# Mutating a nanobody against a RusA endonuclease

The target was a RusA family crossover junction endodeoxyribonuclease from Corynebacterium.

Target sequence: MIQFEVNGIPARQGSKNLIRRGGKTWMVENDKNLPAWRDAIKRAAPALEAPLNIPLTVSAEIRLASPKKPQFEAPATRNAGDLDKYARAIGDALEQAGVIRDDSRICQWHLMKRFAKEGEQLGALITIEPH

Starting nanobody, numbered sequentially along the chain: EVQLVESGGGLVRAGGSLRLSCAASLRTFTFGVYVIGWFRQDPGKEREFVAAINWFDGSTSYPDSVKGRFTISKDNARNAVYLQMNNLKPEDTAVYYCAVRLLLRRSKGKYVYWGQGTQVTVSS

Computed backbone of the complex, before any changes:
């Protein structure tokens, strides 16, 4: 298995904002941390000779910032974001880093998001295994 | 630091079998992405590739000279690799080495960690 730590503010991919300008409507990514988050993943990932090109299982334990008075014991509000959108960002970054050939190689995701503990850095623990 | 220790060499009659072992004595193969290979060498000749196993996905490779006679396998729990050698021939007589190649770009495709070797002698 491959396992590595990513430090940074986890970001979502595929959440869009509507922007109105000149009577037209546009859709843009609403998570402004996405470029930095992808870059953090690429820097932390191993520099493989060749991308992994087999069926894969990817696991991620995502550590998110806790508000001062969280509504839940876990990051389960609308603002905490959907797990599948975090998966999309990770899959794209792994492909862009040359760790995996294509995110379609991922046959199984094991995802969780939680609040970072006191003194713990935000980020993710990413694990990649043959499926 | 990685140390590799081969064992299981010896003297055997032609047509016989031996099983070589290669154990890693140190704590780290970075990211679990490496190949363990077996090589053999006679005095005064170049090393010959014999077998390899990819530790991540378990894939194996062999040259035609040993294909069908030799089988490489791994044991994750013991961090060990085995070479099963069947139907041995006098031509298989050599010192056998295990070696590690990291599947990282910085390693440039080279086997960088080598064991001390174990002698295999096949008599007629």
């Amino acid at each position: 298995m491959i396992q590595f730590e990513v430090n940074g503010i986890p970001a979502r991919q595929g959440s869009k904002n509507l922007i109105r300008r000149g009577g037209k409507t546009w859709m843009v990514e609403n998570d402004k941390n996405l470029p930095a988050w992808r870059d953090a993943i690429k820097r932390a990932a191993p520099a493989l000779e060749a991308p992994l090109n087999i069926p894969l299982t990817v696991s991620a334990e995502i550590r998110l910032a806790s508000p001062k008075k969280p509504q839940f014991e876990a990051p389960a509000t609308r603002n905490a974001g959907d797990l599948d959108k975090y998966a999309r960002a990770i899959g794209d970054a792994l492909e862009q880093a040359g760790v995996i050939r294509d995110d379609s190689r991922i046959c199984q995701w094991h995802l969780m998001k939680r609040f970072a503990k006191e003194g713990e850095q935000l980020g993710a623990l990413i694990t990649i295994e043959p499926h | 630091e990685v140390q590799l220790v081969e064992s299981g060499g010896g003297l055997v009659r032609a047509g016989g079998s031996l099983r070589l072992s290669c154990a890693a004595s140190l704590r780290t193969f970075t990211f679990g992405v490496y190949v363990i290979g077996w090589f053999r060498q006679d005095p005064g000749k170049e090393r010959e590739f014999v077998a390899a196993i990819n530790w991540f996905d378990g894939s194996t490779s062999y040259p035609d000279s040993v294909k069908g006679r030799f089988t490489i396998s791994k044991d994750n729990a013991r961090n060990a690799v085995y070479l099963q050698m069947n139907n041995l021939k006098p031509e298989d007589t050599a010192v056998y080495y295990c070696a590690v190649r990291l599947l990282l770009r910085r390693s440039k495709g080279k086997y960088v960690y080598w064991g001390q070797g174990t002698q295999v002698t096949v008599s007629s």

Every structure, and every gain or loss described here, was computed rather than measured.

## Step 1: F31K/F56Y

In the starting nanobody, F31 in CDR1 rested against target P46. F56 in CDR2 sat in a largely hydrophobic patch formed by target M1, I2, L52, I54, L56, I128, E129 and P130. The double mutant ranked far worse than the start.

It could not be placed reliably on the target. Burying a tyrosine hydroxyl may have been costly, although the new lysine could also have contributed.

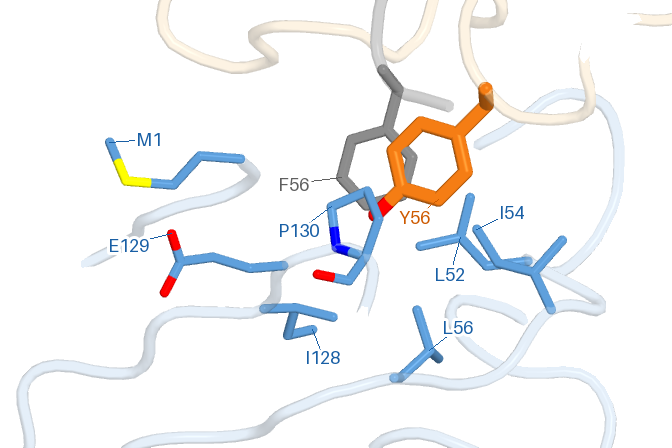
F56Y beside target L52, I54 and P130, with the old side chain gray, the new one orange and target residues blue. Each close-up shows one of several predicted models, with close polar atoms joined by dashes; only those that persist from model to model count as bonds in the text.

## Step 2: F56R/R101K

This step put a charge in place of the ring in the hydrophobic patch and shortened CDR3 residue R101, which formed a salt bridge with target E49. Predicted affinity fell sharply.

No dependable complex emerged. Arginine is expensive to bury among nonpolar groups, and lysine offers less reach and fewer hydrogen bonds than arginine, so either mutation could have been responsible.

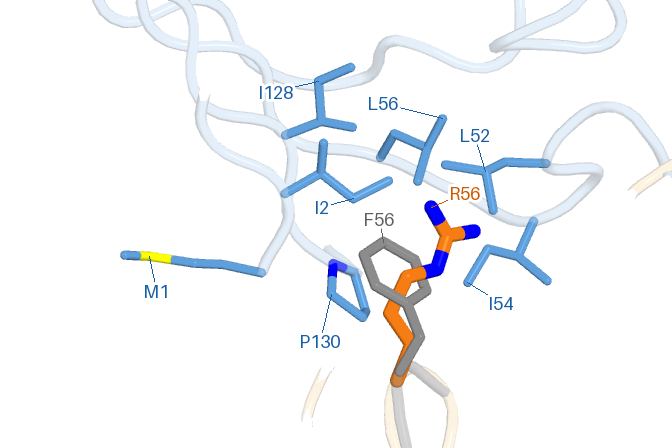
F56R, laid onto the earlier pose, near target I2, L52 and I54.

## Step 3: V33I/D57Y

V33 in CDR1 contacted target I2 and L48, while D57 in CDR2 only grazed target I54 and P130. Enlarging both was computed to be strongly unfavorable.

The binding mode became uncertain. Isoleucine might have crowded a snug site, but its effect was not separated from the tyrosine's.

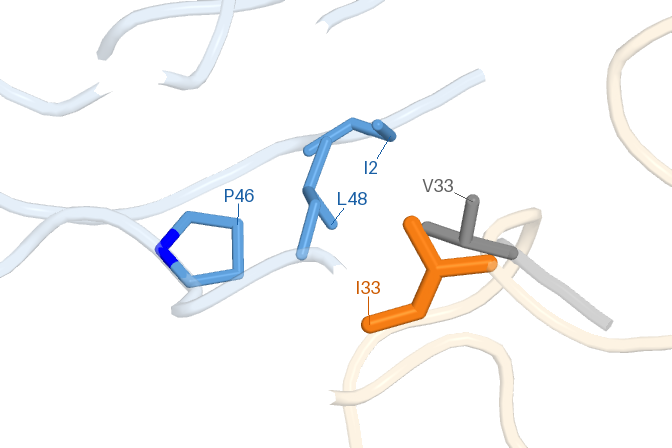
V33I with target I2, P46 and L48.

## Step 4: D57E/G109I

Both positions were peripheral: D57 brushed target I54 and P130, and G109 in CDR3 brushed target E49. The variant scored far below the starting design.

It had no trustworthy pose, and such faint original contacts did not explain so large a loss.

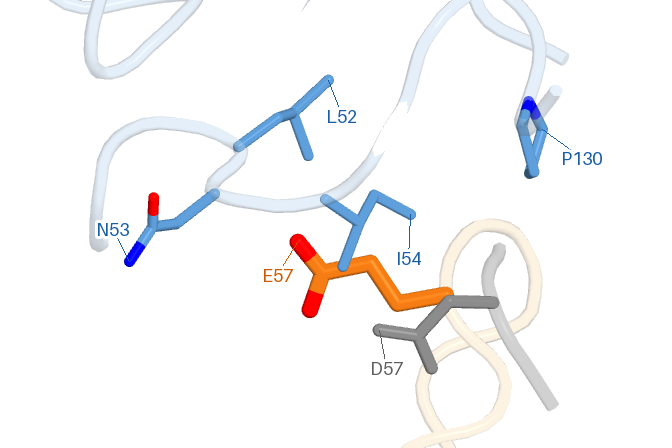
D57E near target L52, N53, I54 and P130.

## Step 5: F31S/F56L

Smaller residues replaced the two phenylalanines that touched target P46 and the hydrophobic patch. This pair ranked worse, leaving the start as the current lead.

S31 made a backbone hydrogen bond with target M1, but the new leucine reached only target I54 and P130, and nanobody V33 lost target L48. Leucine probably filled the patch less completely than the aromatic ring had.

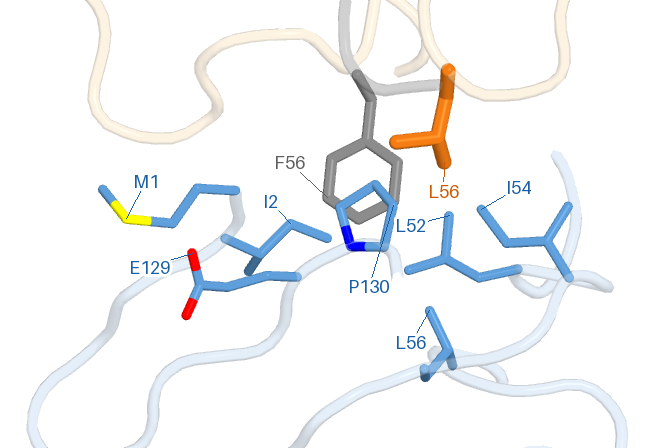
F56L among target I2, L52, I54 and P130.

## Step 6: F29R/L103T

F29 in CDR1 had no lasting target contact. L103 in CDR3 lay against target E49 and shared a backbone hydrogen bond with it. Predicted affinity rose, and the variant became the current lead.

T103 kept both interactions, while R29 merely skimmed target M1. Nanobody G32 gained a backbone hydrogen bond with that methionine, as F31 and V33 lost their packing against target P46 and L48, respectively. CDR1 may have settled differently, or polar threonine may have better suited the neighboring glutamate.

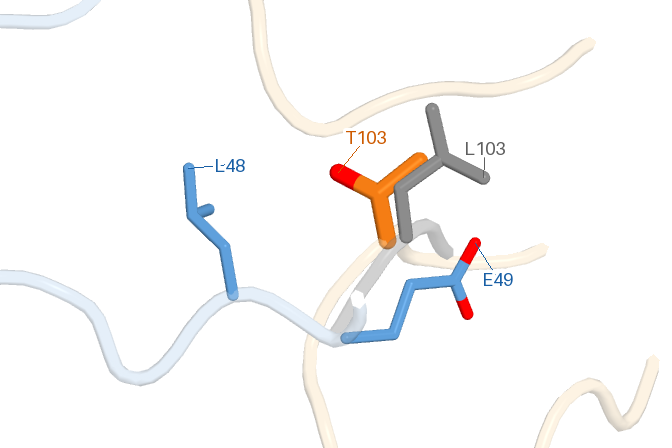
L103T beside target L48 and E49.

## Step 7: D57N/R105G

D57 still made glancing contact with target I54 and P130. R105 in CDR3 leaned on target A47 and E49, with a backbone hydrogen bond to A47. The mutant ranked far below the current lead.

Its position on the target was unresolved. Glycine removes side-chain packing and loosens the backbone, which plausibly unsettled CDR3, though losing the charge at 57 may also have mattered.

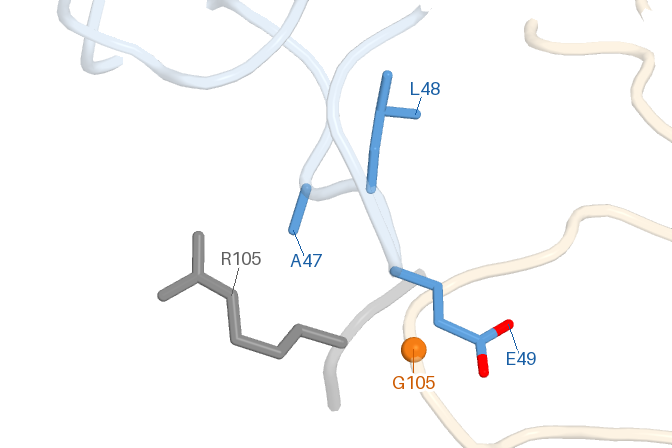
R105G with target A47, L48 and E49.

## Step 8: T30M/D57Y

T30 in CDR1 touched target I2 and hydrogen-bonded to the backbone of target Q3, while D57 hovered by target I54 and P130. The pair was computed to be favorable and was carried forward.

M30 spanned target I2 and P46, and Y57 settled against target I54. Nanobody R29 gained a backbone hydrogen bond with target Q3, although F56 lost target M1. Broader nonpolar contact was a likely benefit. Because D57Y was tolerated here, V33I became the stronger suspect in step 3, though the backgrounds differed.

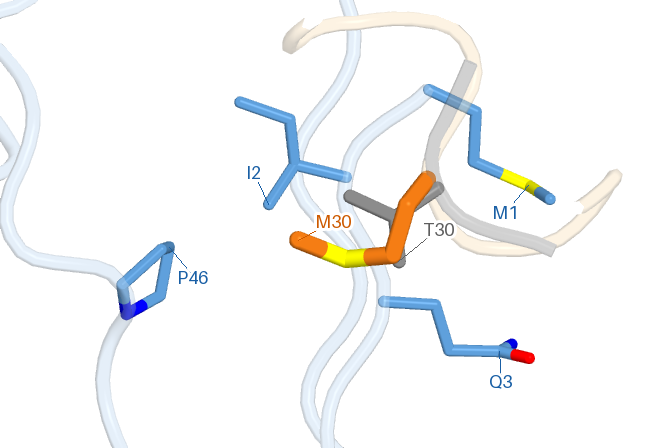
T30M near target M1, I2, Q3 and P46.

## Step 9: R101S/T103L

Both CDR3 residues engaged target E49, R101 through its salt bridge and T103 through packing and a backbone hydrogen bond. Replacing them brought a large fall in predicted affinity.

No convincing arrangement was found. Serine cannot form a salt bridge, an obvious possible cost, but the return to leucine may have added to it.

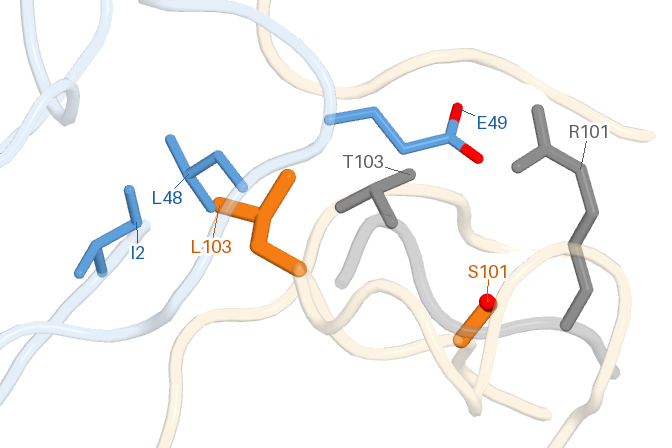
R101S/T103L with target I2, L48 and E49.

## Step 10: T28P/F31A

In CDR1, T28 lightly touched target M1, and F31 now made a backbone hydrogen bond with it. The variant scored above the current lead and replaced it.

P28 and A31 each only brushed target M1, so the contacts did not account for the gain. Proline might have stiffened the loop in a useful shape.

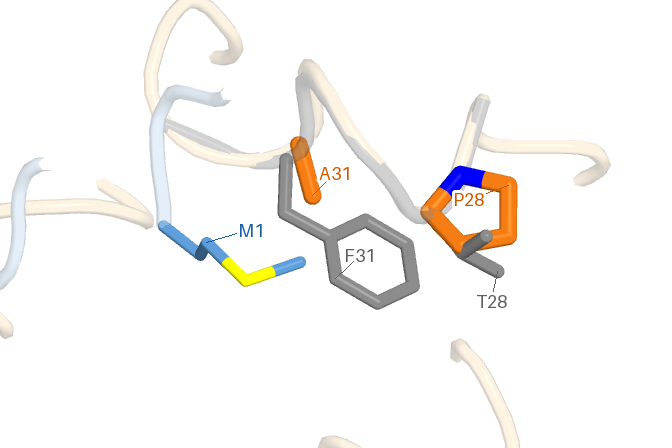
T28P/F31A beside target M1.

## Step 11: L104R/G109S

In CDR3, L104 lay loosely along target P46 through E49, and G109 had no persistent contact. The result ranked far worse than the current lead.

There was no reliable complex to inspect. With little direct contact at stake, an altered loop conformation was one possible cause.

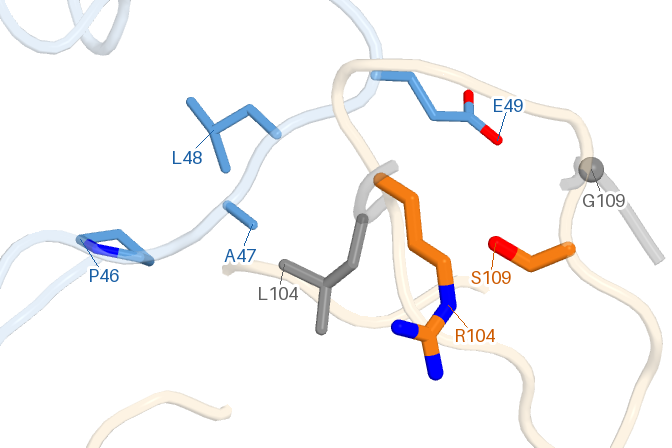
L104R/G109S near target P46, A47, L48 and E49.

## Step 12: R29F/T103L

These mutations reversed step 6. By now R29 packed against target Q3 and made two kinds of hydrogen bond to it, one between backbones, while T103 still held target E49. The reversal was computed to be highly unfavorable.

F29 made no steady contact, and L103 kept only the backbone bond. Nanobody M30 and R105 lost packing against target I2 and E49, respectively, although V33 regained target L48 and F56 regained target M1. The pair from step 6 appeared to support neighboring contacts in both CDR1 and CDR3.

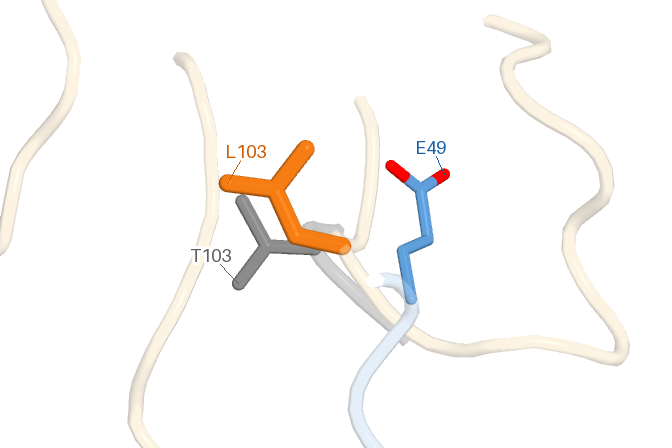
T103L next to target E49.

## Step 13: V33P/L104F

V33 rested on target I2, and L104 skirted the target loop from P46 to E49. Predicted affinity dropped steeply with this pair.

The variant had no well-defined pose. Proline could have distorted CDR1, or the bulkier phenylalanine could have displaced CDR3.

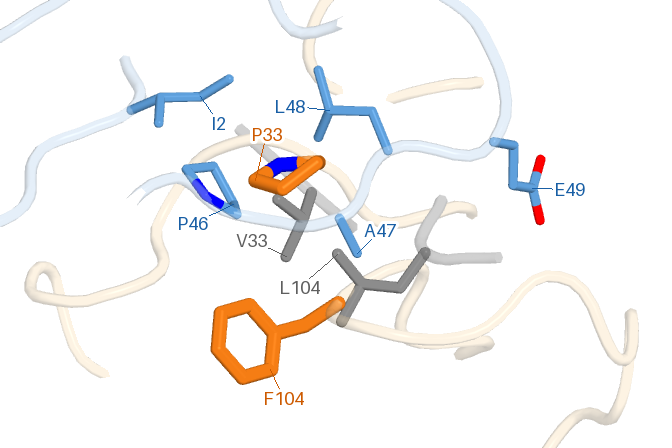
V33P/L104F with target I2, P46, L48 and E49.

## Step 14: P28D/R29S

P28 scarcely met target M1, whereas R29 was closely engaged with target Q3. The mutant scored below the current lead.

D28 remained peripheral. S29 preserved the backbone bond to target Q3 but lost the other hydrogen bond and the packing, suggesting that a longer side chain was useful. Removing proline may also have had a cost.

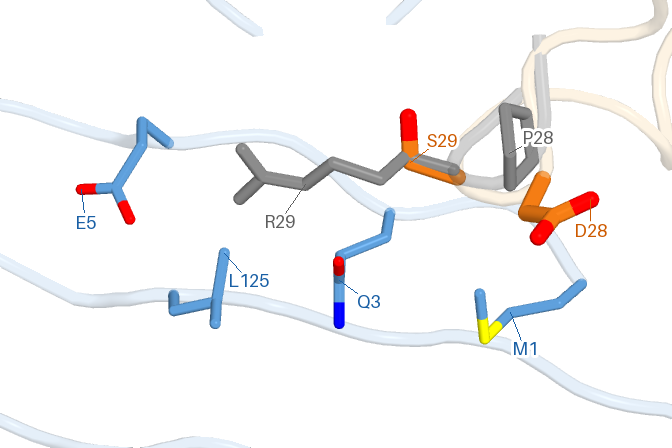
P28D/R29S near target M1, Q3, E5 and L125.

## Step 15: R29K/M30T

R29 held target Q3, and M30 bridged target I2 and P46. The variant ranked worse, so the current lead stood.

K29 packed against target M1 and Q3 and kept the backbone bond, but lacked arginine's additional hydrogen bond. T30 only grazed target M1 and Q3. Either the missing bond or the lost methionine packing could have explained the decline.

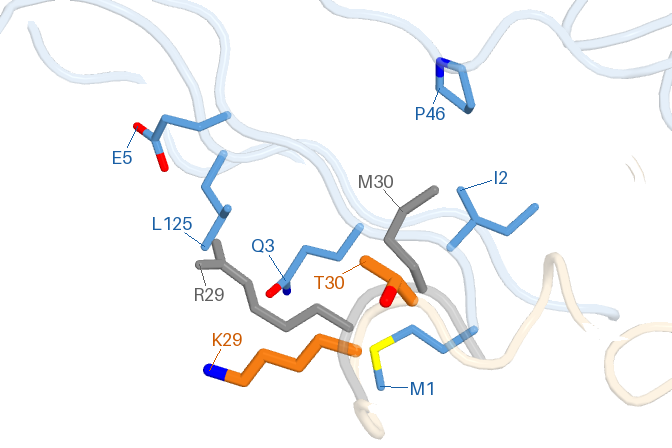
R29K/M30T with target M1, I2, Q3 and P46.

## The final design

The best design came from step 10 and carried T28P/F29R/T30M/F31A/D57Y/L103T. It ranked far better than the start, with a confidently predicted interface.

Final sequence: EVQLVESGGGLVRAGGSLRLSCAASLRPRMAGVYVIGWFRQDPGKEREFVAAINWFYGSTSYPDSVKGRFTISKDNARNAVYLQMNNLKPEDTAVYYCAVRLTLRRSKGKYVYWGQGTQVTVSS

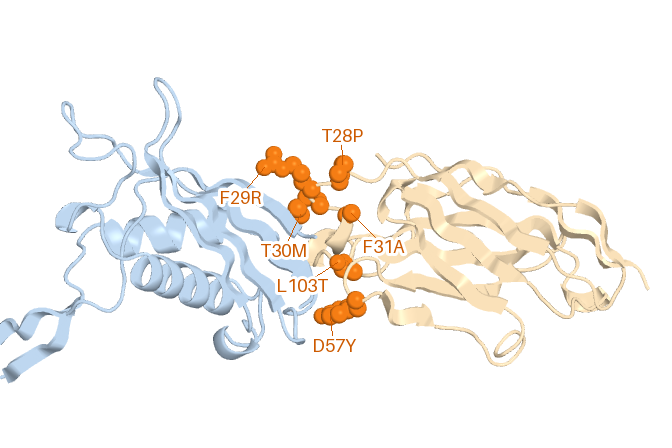
The final complex, with the target pale blue, the nanobody pale orange and side chains that differ from the start as orange spheres.

## What this target wants from a binder

The predictions favored three contact regions, though paired mutations left each individual preference an inference. In CDR2, they favored phenylalanine at 56 to fill the hydrophobic patch, with tyrosine at 57 against target I54.

In CDR1, they favored arginine at 29 to hydrogen-bond with target Q3, a long nonpolar methionine at 30 across target I2 and P46, and a compact valine at 33. The G32 backbone paired with target M1.

In CDR3, they favored arginine at 101 for the salt bridge to target E49, a small polar threonine at 103, and arginine at 105 along target A47 to E49.

They disfavored variants with a polar, charged or smaller residue at nanobody position 56, or with shorter replacements for R29, R101 or R105. Variants altering V33, L104 or G109 also fared poorly, so light contact alone did not mark a position as safe to change.